# Editing a Minibinder Against a Bacterial DUF1801 Domain-Containing Protein

Target sequence: MSELKTKPTLMEPKTFIDGLSDEKKRNDADALLTIMSDITQQKPTMWGDSLIGFGQYKYQYASGRKGEWFRVGFSPRKQNITLYIMNGFSQYQHLLERLGKHKTGKSCLYINKLSDIDVDVLKQMIALSFQARFDSEI

Starting binder: SYYERKALLNELLRALKNGEISPEEFFEIMQYLLQIFDEIDEEASEDDDDEAYKRAEELLEIIDDIFSELFKKMGFSKFSKKSKKLNQ

This is the structural model for those sequences.
């Protein structure tokens, strides 16, 4: 097994965004930071090198050990902006049809820039994803 | 390398699907995948040619498959009753 660990870092998400070299990416990341902060009412936290996460999902393993993860988040990457919609997209097809230019994986939404999309539709998707509850959480 | 990373990711996906990975490792694996995601994206950007981007996309698709399998095994893919009523 190679090196397998990453943990939330202490870097402030705003500091990370301000360090992005591309002005347009920096502006879109700032807007997403504001959008997700407003919708979730949660303090943003860095996860790994580039993911800004909001909210917490907590669970307990059979051993008694506890884990935690974010509920929604985004990462301003070199080639795109990745949004993490962990409950998938089967319930969101009507919103995806109205969203604008995007790609989806199974749990990720990829956009090139915010100007490609209907931000009000995006806000609805973020709100629905943040409100989702999972059977396994404590 | 690309080929070594692809083999590792495919083996991780296979092991996860076959129940060979302890649930105790799931969050650590997710955190590792985020780090690898960042590394793949940066490396493709540095090479800046069509083949590098295509290879990166292939690796990132495998990573998305692994995330999806992890979320499914942890129960993240299910909606609450409140969530299911949002699409009226």
């Amino acid at each position: 097994m190679s090196e397998l660990k990453t943990k939330p870092t202490l870097m402030e998400p705003k500091t990370f965004i301000d360090g992005l070299s591309d002005e347009k990416k920096r502006n879109d990341a700032d807007a997403l930071l504001t959008i997700m902060s407003d919708i979730t009412q949660q303090k943003p936290t860095m996860w790994g090198d580039s993911l800004i996460g909001f909210g917490q999902y907590k669970y307990q393993y059979a051993s008694g050990r506890k884990g935690e993860w974010f509920r929604v988040g985004f990462s301003p990457r070199k080639q795109n902006i990745t949004l993490y919609i962990m409950n998938g997209f089967s319930q969101y097809q009507h919103l995806l049809e109205r969203l604008g230019k995007h790609k989806t994986g199974k749990s990720c939404l990829y956009i090139n820039k915010l100007s490609d999309i209907d931000v009000d539709v995006l806000k609805q998707m973020i709100a629905l994803s943040f409100q989702a509850r999972f059977d396994s959480e404590i | 390398s690309y080929y070594e990373r692809k083999a590792l990711l495919n083996e991780l996906l296979r092991a996860l699907k076959n129940g060979e990975i302890s649930p105790e490792e799931f969050f650590e694996i997710m955190q590792y995948l985020l780090q690898i995601f960042d590394e793949i994206d940066e490396e493709a950007s540095e090479d800046d040619d069509d083949e590098a981007y295509k290879r990166a996309e292939e690796l990132l698709e495998i990573i998305d498959d692994i995330f999806s399998e992890l979320f499914k095994k942890m129960g993240f893919s299910k909606f609450s009753k409140k969530s299911k009523k949002l699409n009226q």

All structures and binding effects here were predicted from modelled interfaces, not measured.

## Candidate 1

The binder received Glu24→Arg, Phe37→Asp and Phe71→Ile. Glu24 had formed a salt bridge with target Arg65, while Phe37 lay against target Arg77 and Phe71 against target Met86 and Ser107. The combination was expected to hurt binding. No reliable pose emerged, though repulsion between Arg24 and target Arg65 may have contributed.

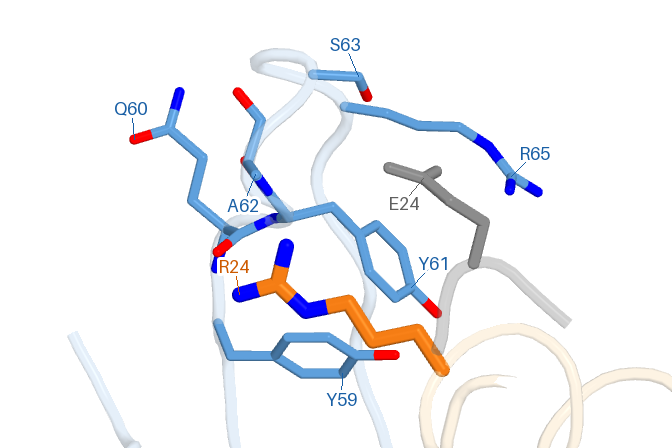
Glu24→Arg overlaid on the earlier pose near target Tyr61 and Arg65, with the old side chain gray, the new orange and the target blue. Each close-up shows one of several predicted models, with close polar atoms joined by dashes; the description keeps to bonds found in a majority of the models.

## Candidate 2

Gln31→Val, Leu34→Ala, Glu42→Arg and Ser80→Asp came together. Gln31 had hydrogen-bonded to target Thr6, Leu34 touched target Leu51, Trp69 and Tyr84, and Glu42 paired with target Lys78; Ser80 had no stable partner. These edits were predicted to hurt. The binder's placement became uncertain, perhaps through lost hydrophobic bulk or the reversed charge.

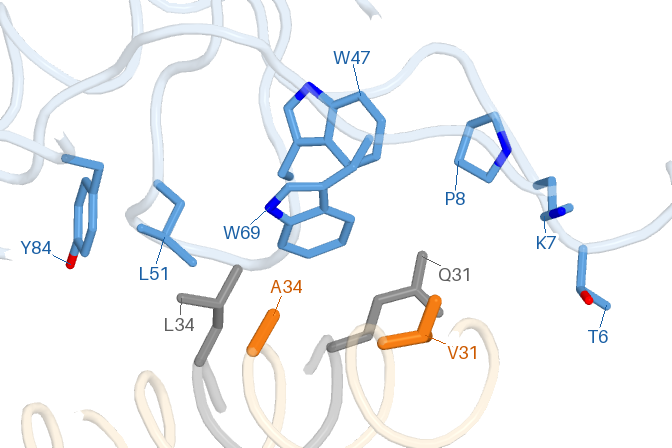
Gln31→Val and Leu34→Ala near target Thr6, Leu51, Trp69 and Tyr84.

## Candidate 3

Glu57→Thr, Asp65→Glu and Phe67→Met altered helix 3. Asp65 had formed a salt bridge with target Lys106, while Glu57 and Phe67 grazed target Lys103 and Ser107, respectively. Little change in binding was expected. In a shifted pose, Met67 reached target Trp69 and Met86, possibly offsetting the lost bridge. The starting binder remained the current lead.

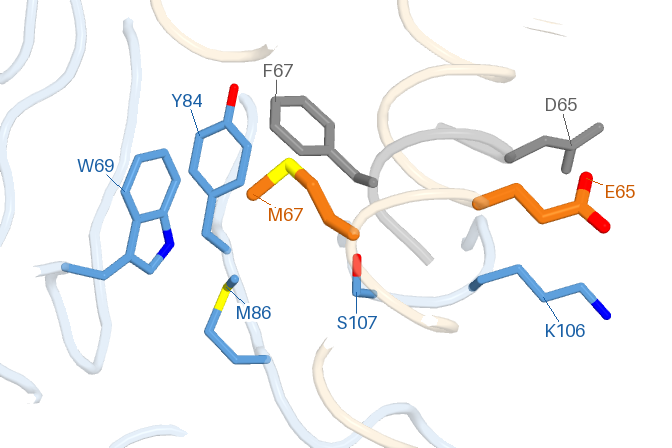
Phe67→Met and Asp65→Glu near target Trp69, Met86 and Lys106.

## Candidate 4

The edits were Tyr32→Leu, Asp41→Tyr, Asp64→Tyr and Ser80→Ala. Tyr32 had touched target Leu4, Asp41 and Asp64 had hydrogen-bonded to the target backbone at Lys78 and Lys106–Ser107, respectively, and Ser80 was free. The set was expected to hurt badly. No dependable pose was found; bulky rings may have fitted poorly where small acids had met the backbone.

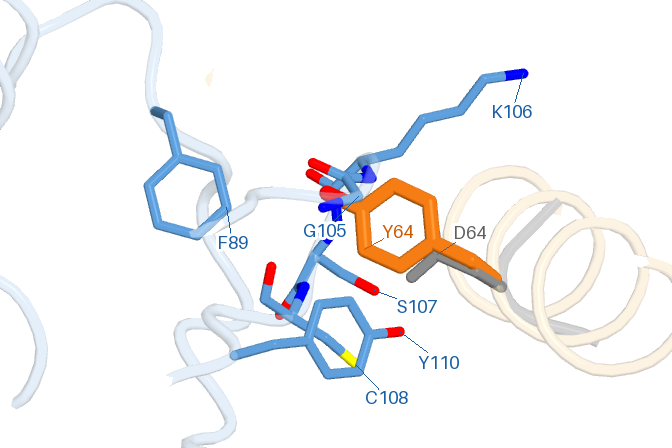
Asp64→Tyr overlaid on the earlier pose near target Gly105, Lys106 and Ser107.

## Candidate 5

Tyr53→Lys replaced a helix 3 ring resting on target Gln79. The edit was predicted neither to help nor to hurt, and was not kept. Lysine only brushed Gln79, suggesting that this contact mattered little.

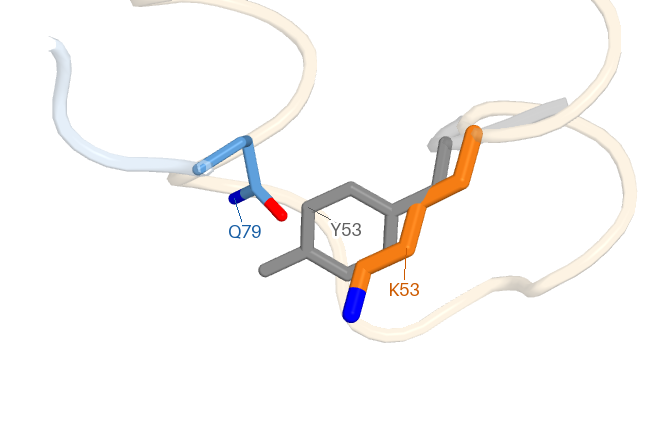
Tyr53→Lys beside target Gln79.

## Candidate 6

Phe79→Tyr added a hydroxyl to a binder loop residue touching target Ala132. Predicted binding stayed about level, leaving the current lead in place. The ring now met target Phe134, but its hydroxyl formed no hydrogen bond, and salt bridges to target Arg77 and Lys78 disappeared.

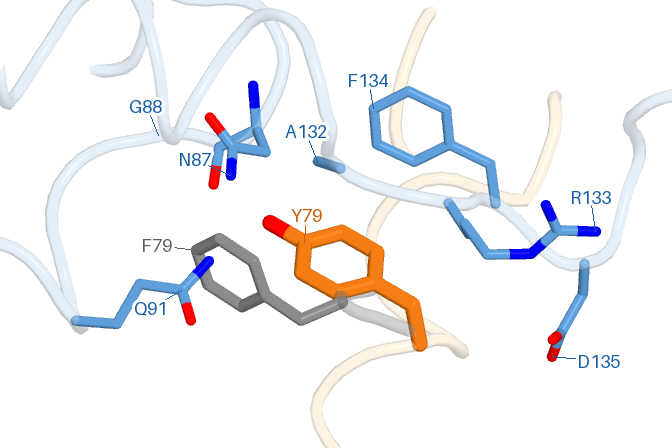
Phe79→Tyr near target Asn87, Ala132 and Phe134.

## Candidate 7

Phe79→Tyr returned with Glu24→Asp, Glu25→Asp and Phe37→Glu. Phe79 had touched target Ala132, Glu24 target Tyr61 and Arg65, and Phe37 target Arg77; Glu25 lacked a partner. Together they were expected to help, and this became the current lead.

Glu37 formed a salt bridge with target Arg77 and a hydrogen bond with target Tyr84. Tyr79 hydrogen-bonded to target Asn87 and lay against Gln91, Ala132 and Phe134. Better polar pairing plausibly contributed, although the tyrosine alone had not sufficed.

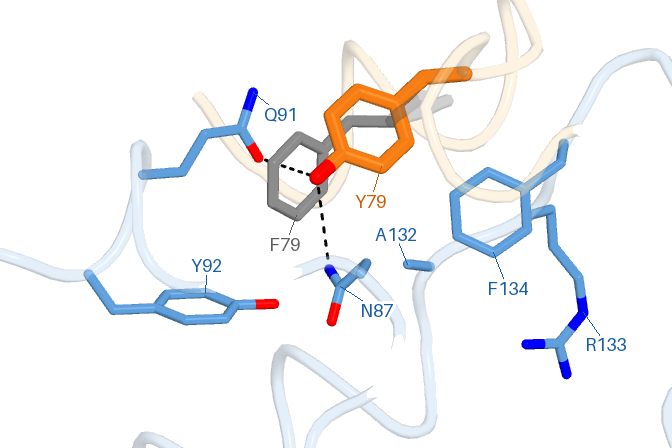
Phe79→Tyr among target Asn87, Gln91, Ala132 and Phe134.

## Candidate 8

The binder next received Tyr32→Phe, Asp38→Gly, Phe71→Ala and Asn87→Gln. Asp38 had paired with target Arg77, and Phe71 covered target Met86 and Ser107; the other two made little or no contact. The edits were expected to hurt. Gly38 and Ala71 scarcely reached the target, so the lost charge and nonpolar surface were likely causes.

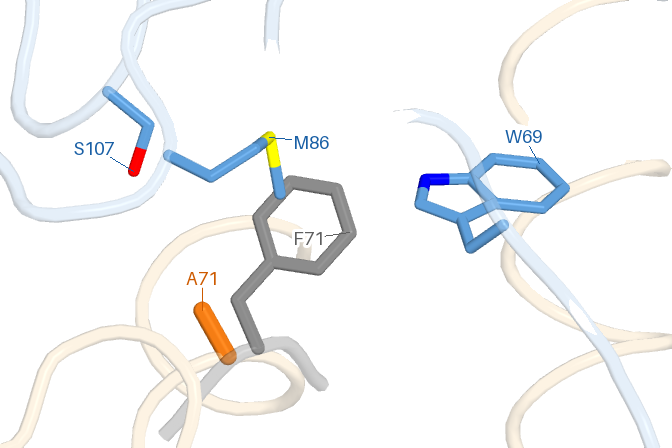
Phe71→Ala near target Trp69, Met86 and Ser107.

## Candidate 9

Gln31→Glu put a charge on a helix 2 residue that by now only skimmed target Trp47 and Trp69. This was expected to help, and it joined the current lead. Binder Tyr79 gained a hydrogen bond to the backbone of target Asn87, but Glu31 sat near the like-charged target Asp49 and binder Glu37 lost its salt bridge. The contacts did not clearly explain the gain.

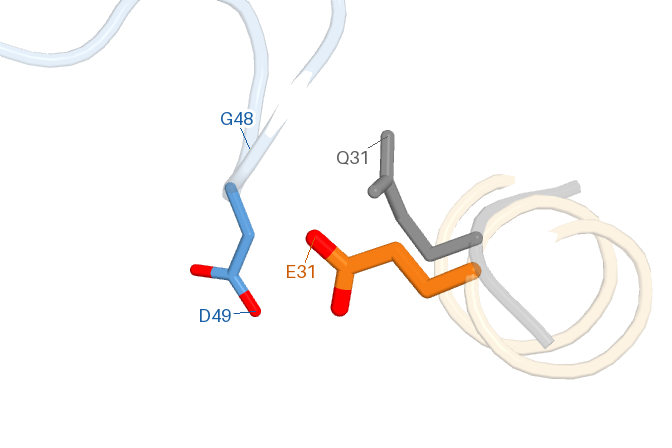
Gln31→Glu near target Gly48 and Asp49, with the old binder overlaid on the new pose.

## Candidate 10

Glu31→Arg, Asp64→Asn and Phe76→Leu were combined. Glu31 had neighboured target Asp49, Asp64 bonded to the backbone of target Lys106, and Phe76 nestled among target Tyr57, Trp69, Met86 and Phe134. They were predicted to hurt substantially.

The pose moved, with Arg31 meeting target Thr6 and Trp69, and Asn64 bonding to target Ser107 and Tyr110. Leu76 lost target Trp69 and Met86, suggesting that it filled this hydrophobic site less well.

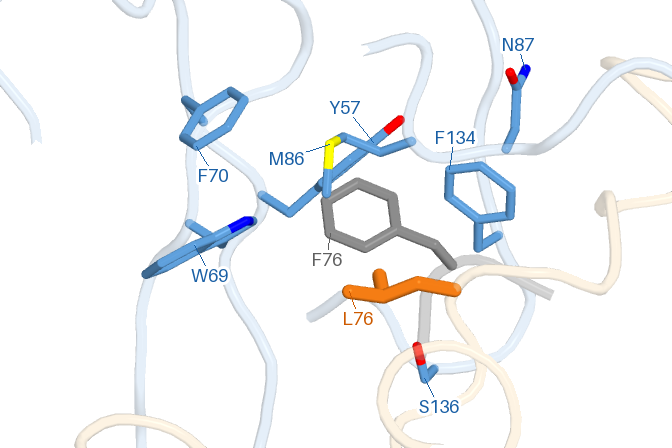
Phe76→Leu among target Tyr57, Trp69, Met86 and Phe134.

## Candidate 11

Ser77→Lys lengthened a binder loop residue that lightly touched target Phe134. This single edit was expected to hurt considerably. Lys77 found no stable partner, and nearby Tyr79 lost both hydrogen bonds to target Asn87, so the damage was probably indirect, through a disturbed loop.

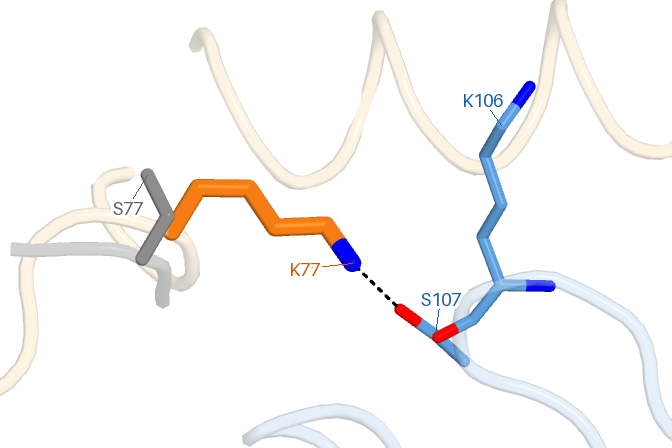
Ser77→Lys with target Lys106 and Ser107.

## Candidate 12

The edits were Phe26→Leu, Phe76→Tyr, Lys78→Thr and Tyr79→Ser. Phe26 had touched target Tyr61, Phe76 filled its hydrophobic site, Lys78 bonded backbone to backbone with target Asp135, and Tyr79 engaged target Asn87, Ala132 and Phe134. The prediction was that they would hurt greatly. As the pose shifted, Leu26 and Ser79 lost contact and Tyr76 retained only target Phe134. Diminished aromatic packing probably contributed.

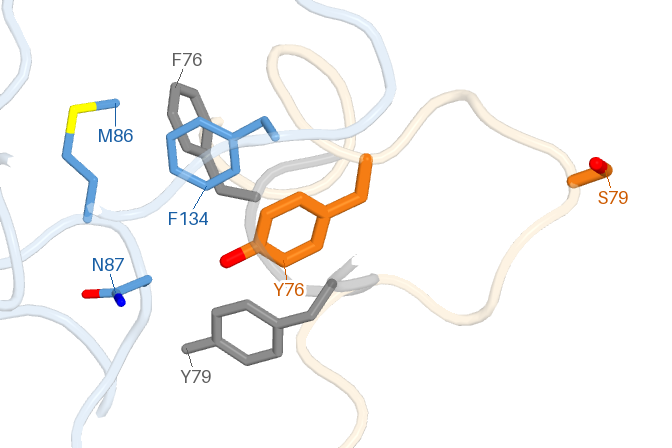
Phe76→Tyr and Tyr79→Ser near target Met86, Asn87 and Phe134, with the old binder overlaid on the new pose.

## Candidate 13

Asp38→Gln neutralized a helix 2 residue paired with target Arg77. On its own, it was expected to hurt severely. Gln38 bonded to target Ser50 instead, the pose moved, and binder Asp24 lost its bridge to target Arg65. The charge apparently helped position the helix, consistent with the earlier glycine variant.

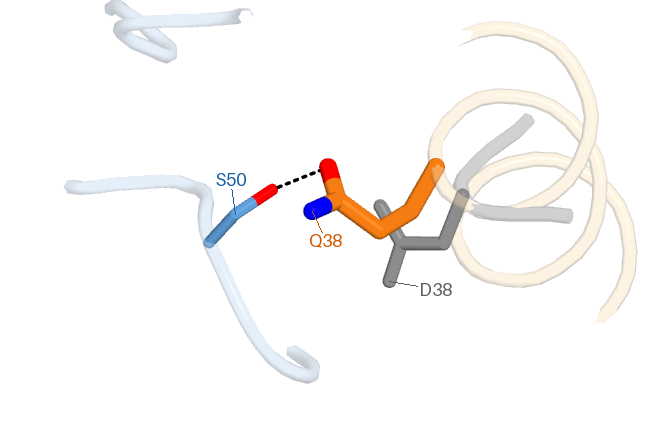
Asp38→Gln beside target Ser50, with the old binder overlaid on the new pose.

## Candidate 14

Leu34→Ile accompanied Ser68→Val and Lys78→Asp. Leu34 had touched target Leu51 and Arg77, Ser68 target Lys106, and Lys78 the backbone of target Asp135. The trio was expected to hurt. Ile34 and Val68 kept those neighbours in a shifted pose, but Asp78 moved to target Gly88 and Ser90, and binder Tyr79 lost its bonds to target Asn87. Loop rearrangement was a plausible cause.

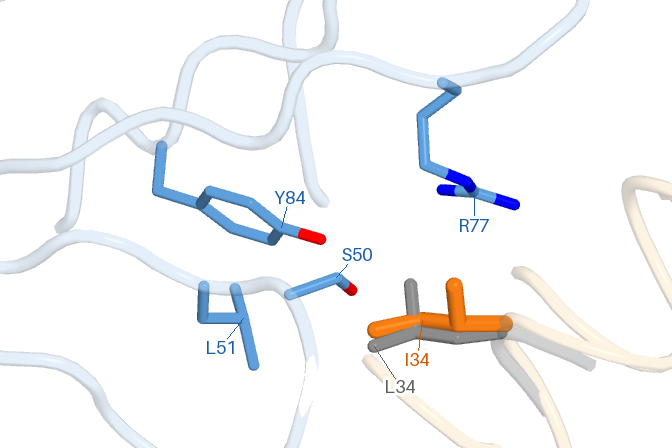
Leu34→Ile near target Leu51, Arg77 and Tyr84.

## Candidate 15

This candidate carried Leu34→His, Glu57→Lys and Tyr79→Phe. Leu34 had lain against target Leu51 and Arg77, Glu57 grazed target Lys103, and Tyr79 bonded twice to target Asn87. These edits were predicted to hurt markedly. His34 exchanged target Leu51 for a hydrogen bond to Tyr84, while Phe79 lacked the hydroxyl that had engaged Asn87. Either change might have been responsible.

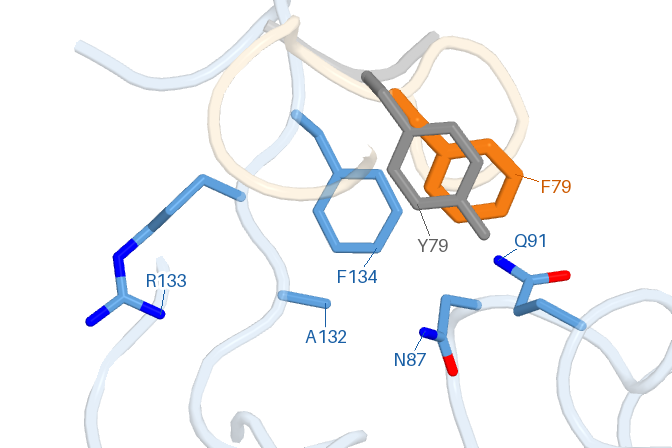
Tyr79→Phe near target Asn87, Ala132 and Phe134.

## Candidate 16

Asp64→Glu added one methylene to a helix 3 residue touching target Gly105 and bonded to the backbone of Lys106. Binding was expected to be badly hurt. Glu64 kept both contacts and added target Tyr110, but binder Tyr79 lost a bond to target Asn87 and its contact with Ala132. The extra length may have strained the fit elsewhere.

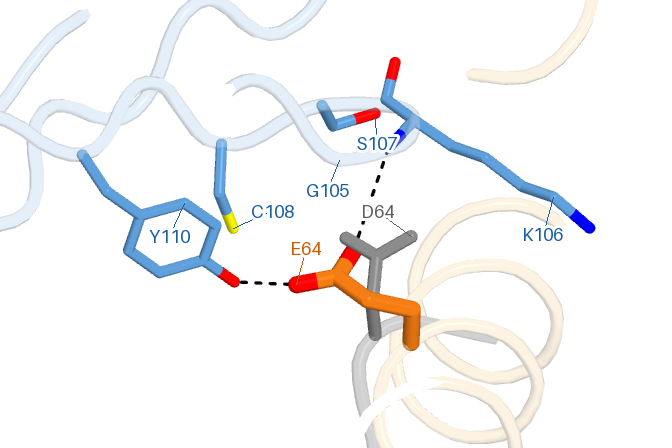
Asp64→Glu near target Gly105, Lys106 and Tyr110.

## Candidate 17

Glu4→Met, Phe27→Leu and Leu34→Ile were made together. Glu4 had no partner, Phe27 touched target Lys5, Thr6, Trp47, Gly48 and Trp69, and Leu34 touched target Leu51 and Arg77. The combination was expected to help and became the current lead.

Met4 stayed free, Leu27 retained target Trp47, Gly48 and Trp69, and Ile34 kept its neighbours. Binder Met30 gained target Leu51 and Tyr84, suggesting that helix 2 sat more snugly, though no edit could be credited separately.

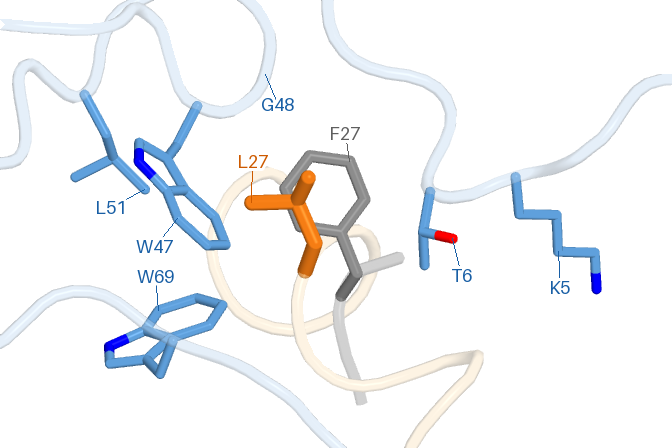
Phe27→Leu near target Trp47, Gly48 and Trp69.

## What the predictions favored

Candidate 17 was the best overall, with far better predicted binding than the start. It carried Glu4→Met, Glu24→Asp, Glu25→Asp, Phe27→Leu, Gln31→Glu, Leu34→Ile, Phe37→Glu and Phe79→Tyr.

Final binder: SYYMRKALLNELLRALKNGEISPDDFLEIMEYLIQIEDEIDEEASEDDDDEAYKRAEELLEIIDDIFSELFKKMGFSKYSKKSKKLNQ

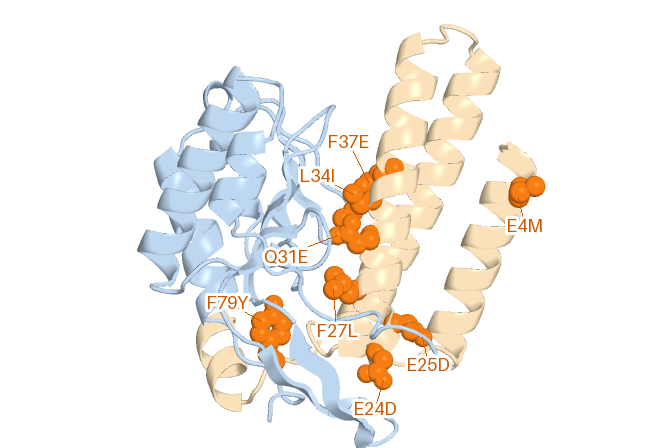
The final complex, with the target pale blue, the binder pale orange and side chains differing from the start as orange spheres.

The predictions favored a hydrophobic core, with binder Leu27, Met30 and Ile34 covering the patch around target Trp47, Leu51 and Trp69, and phenylalanines at binder positions 71 and 76 against target Met86. Around it they favored acids: binder Asp24 facing target Arg65, Asp38 facing Arg77, and the short Asp64 against the backbone of Lys106. Glutamate was preferred to glutamine at binder position 31, for unclear reasons. In the binder loop, Tyr79 appeared useful when it could hydrogen-bond to target Asn87.

The clearest things to avoid, each tested alone, were glutamine at binder position 38, glutamate at 64 and lysine at 77. Evidence from combined edits also argued against shrinking the aromatic residues at 71, 76 and 79, or displacing the loop from target Asn87, Phe134 and Asp135.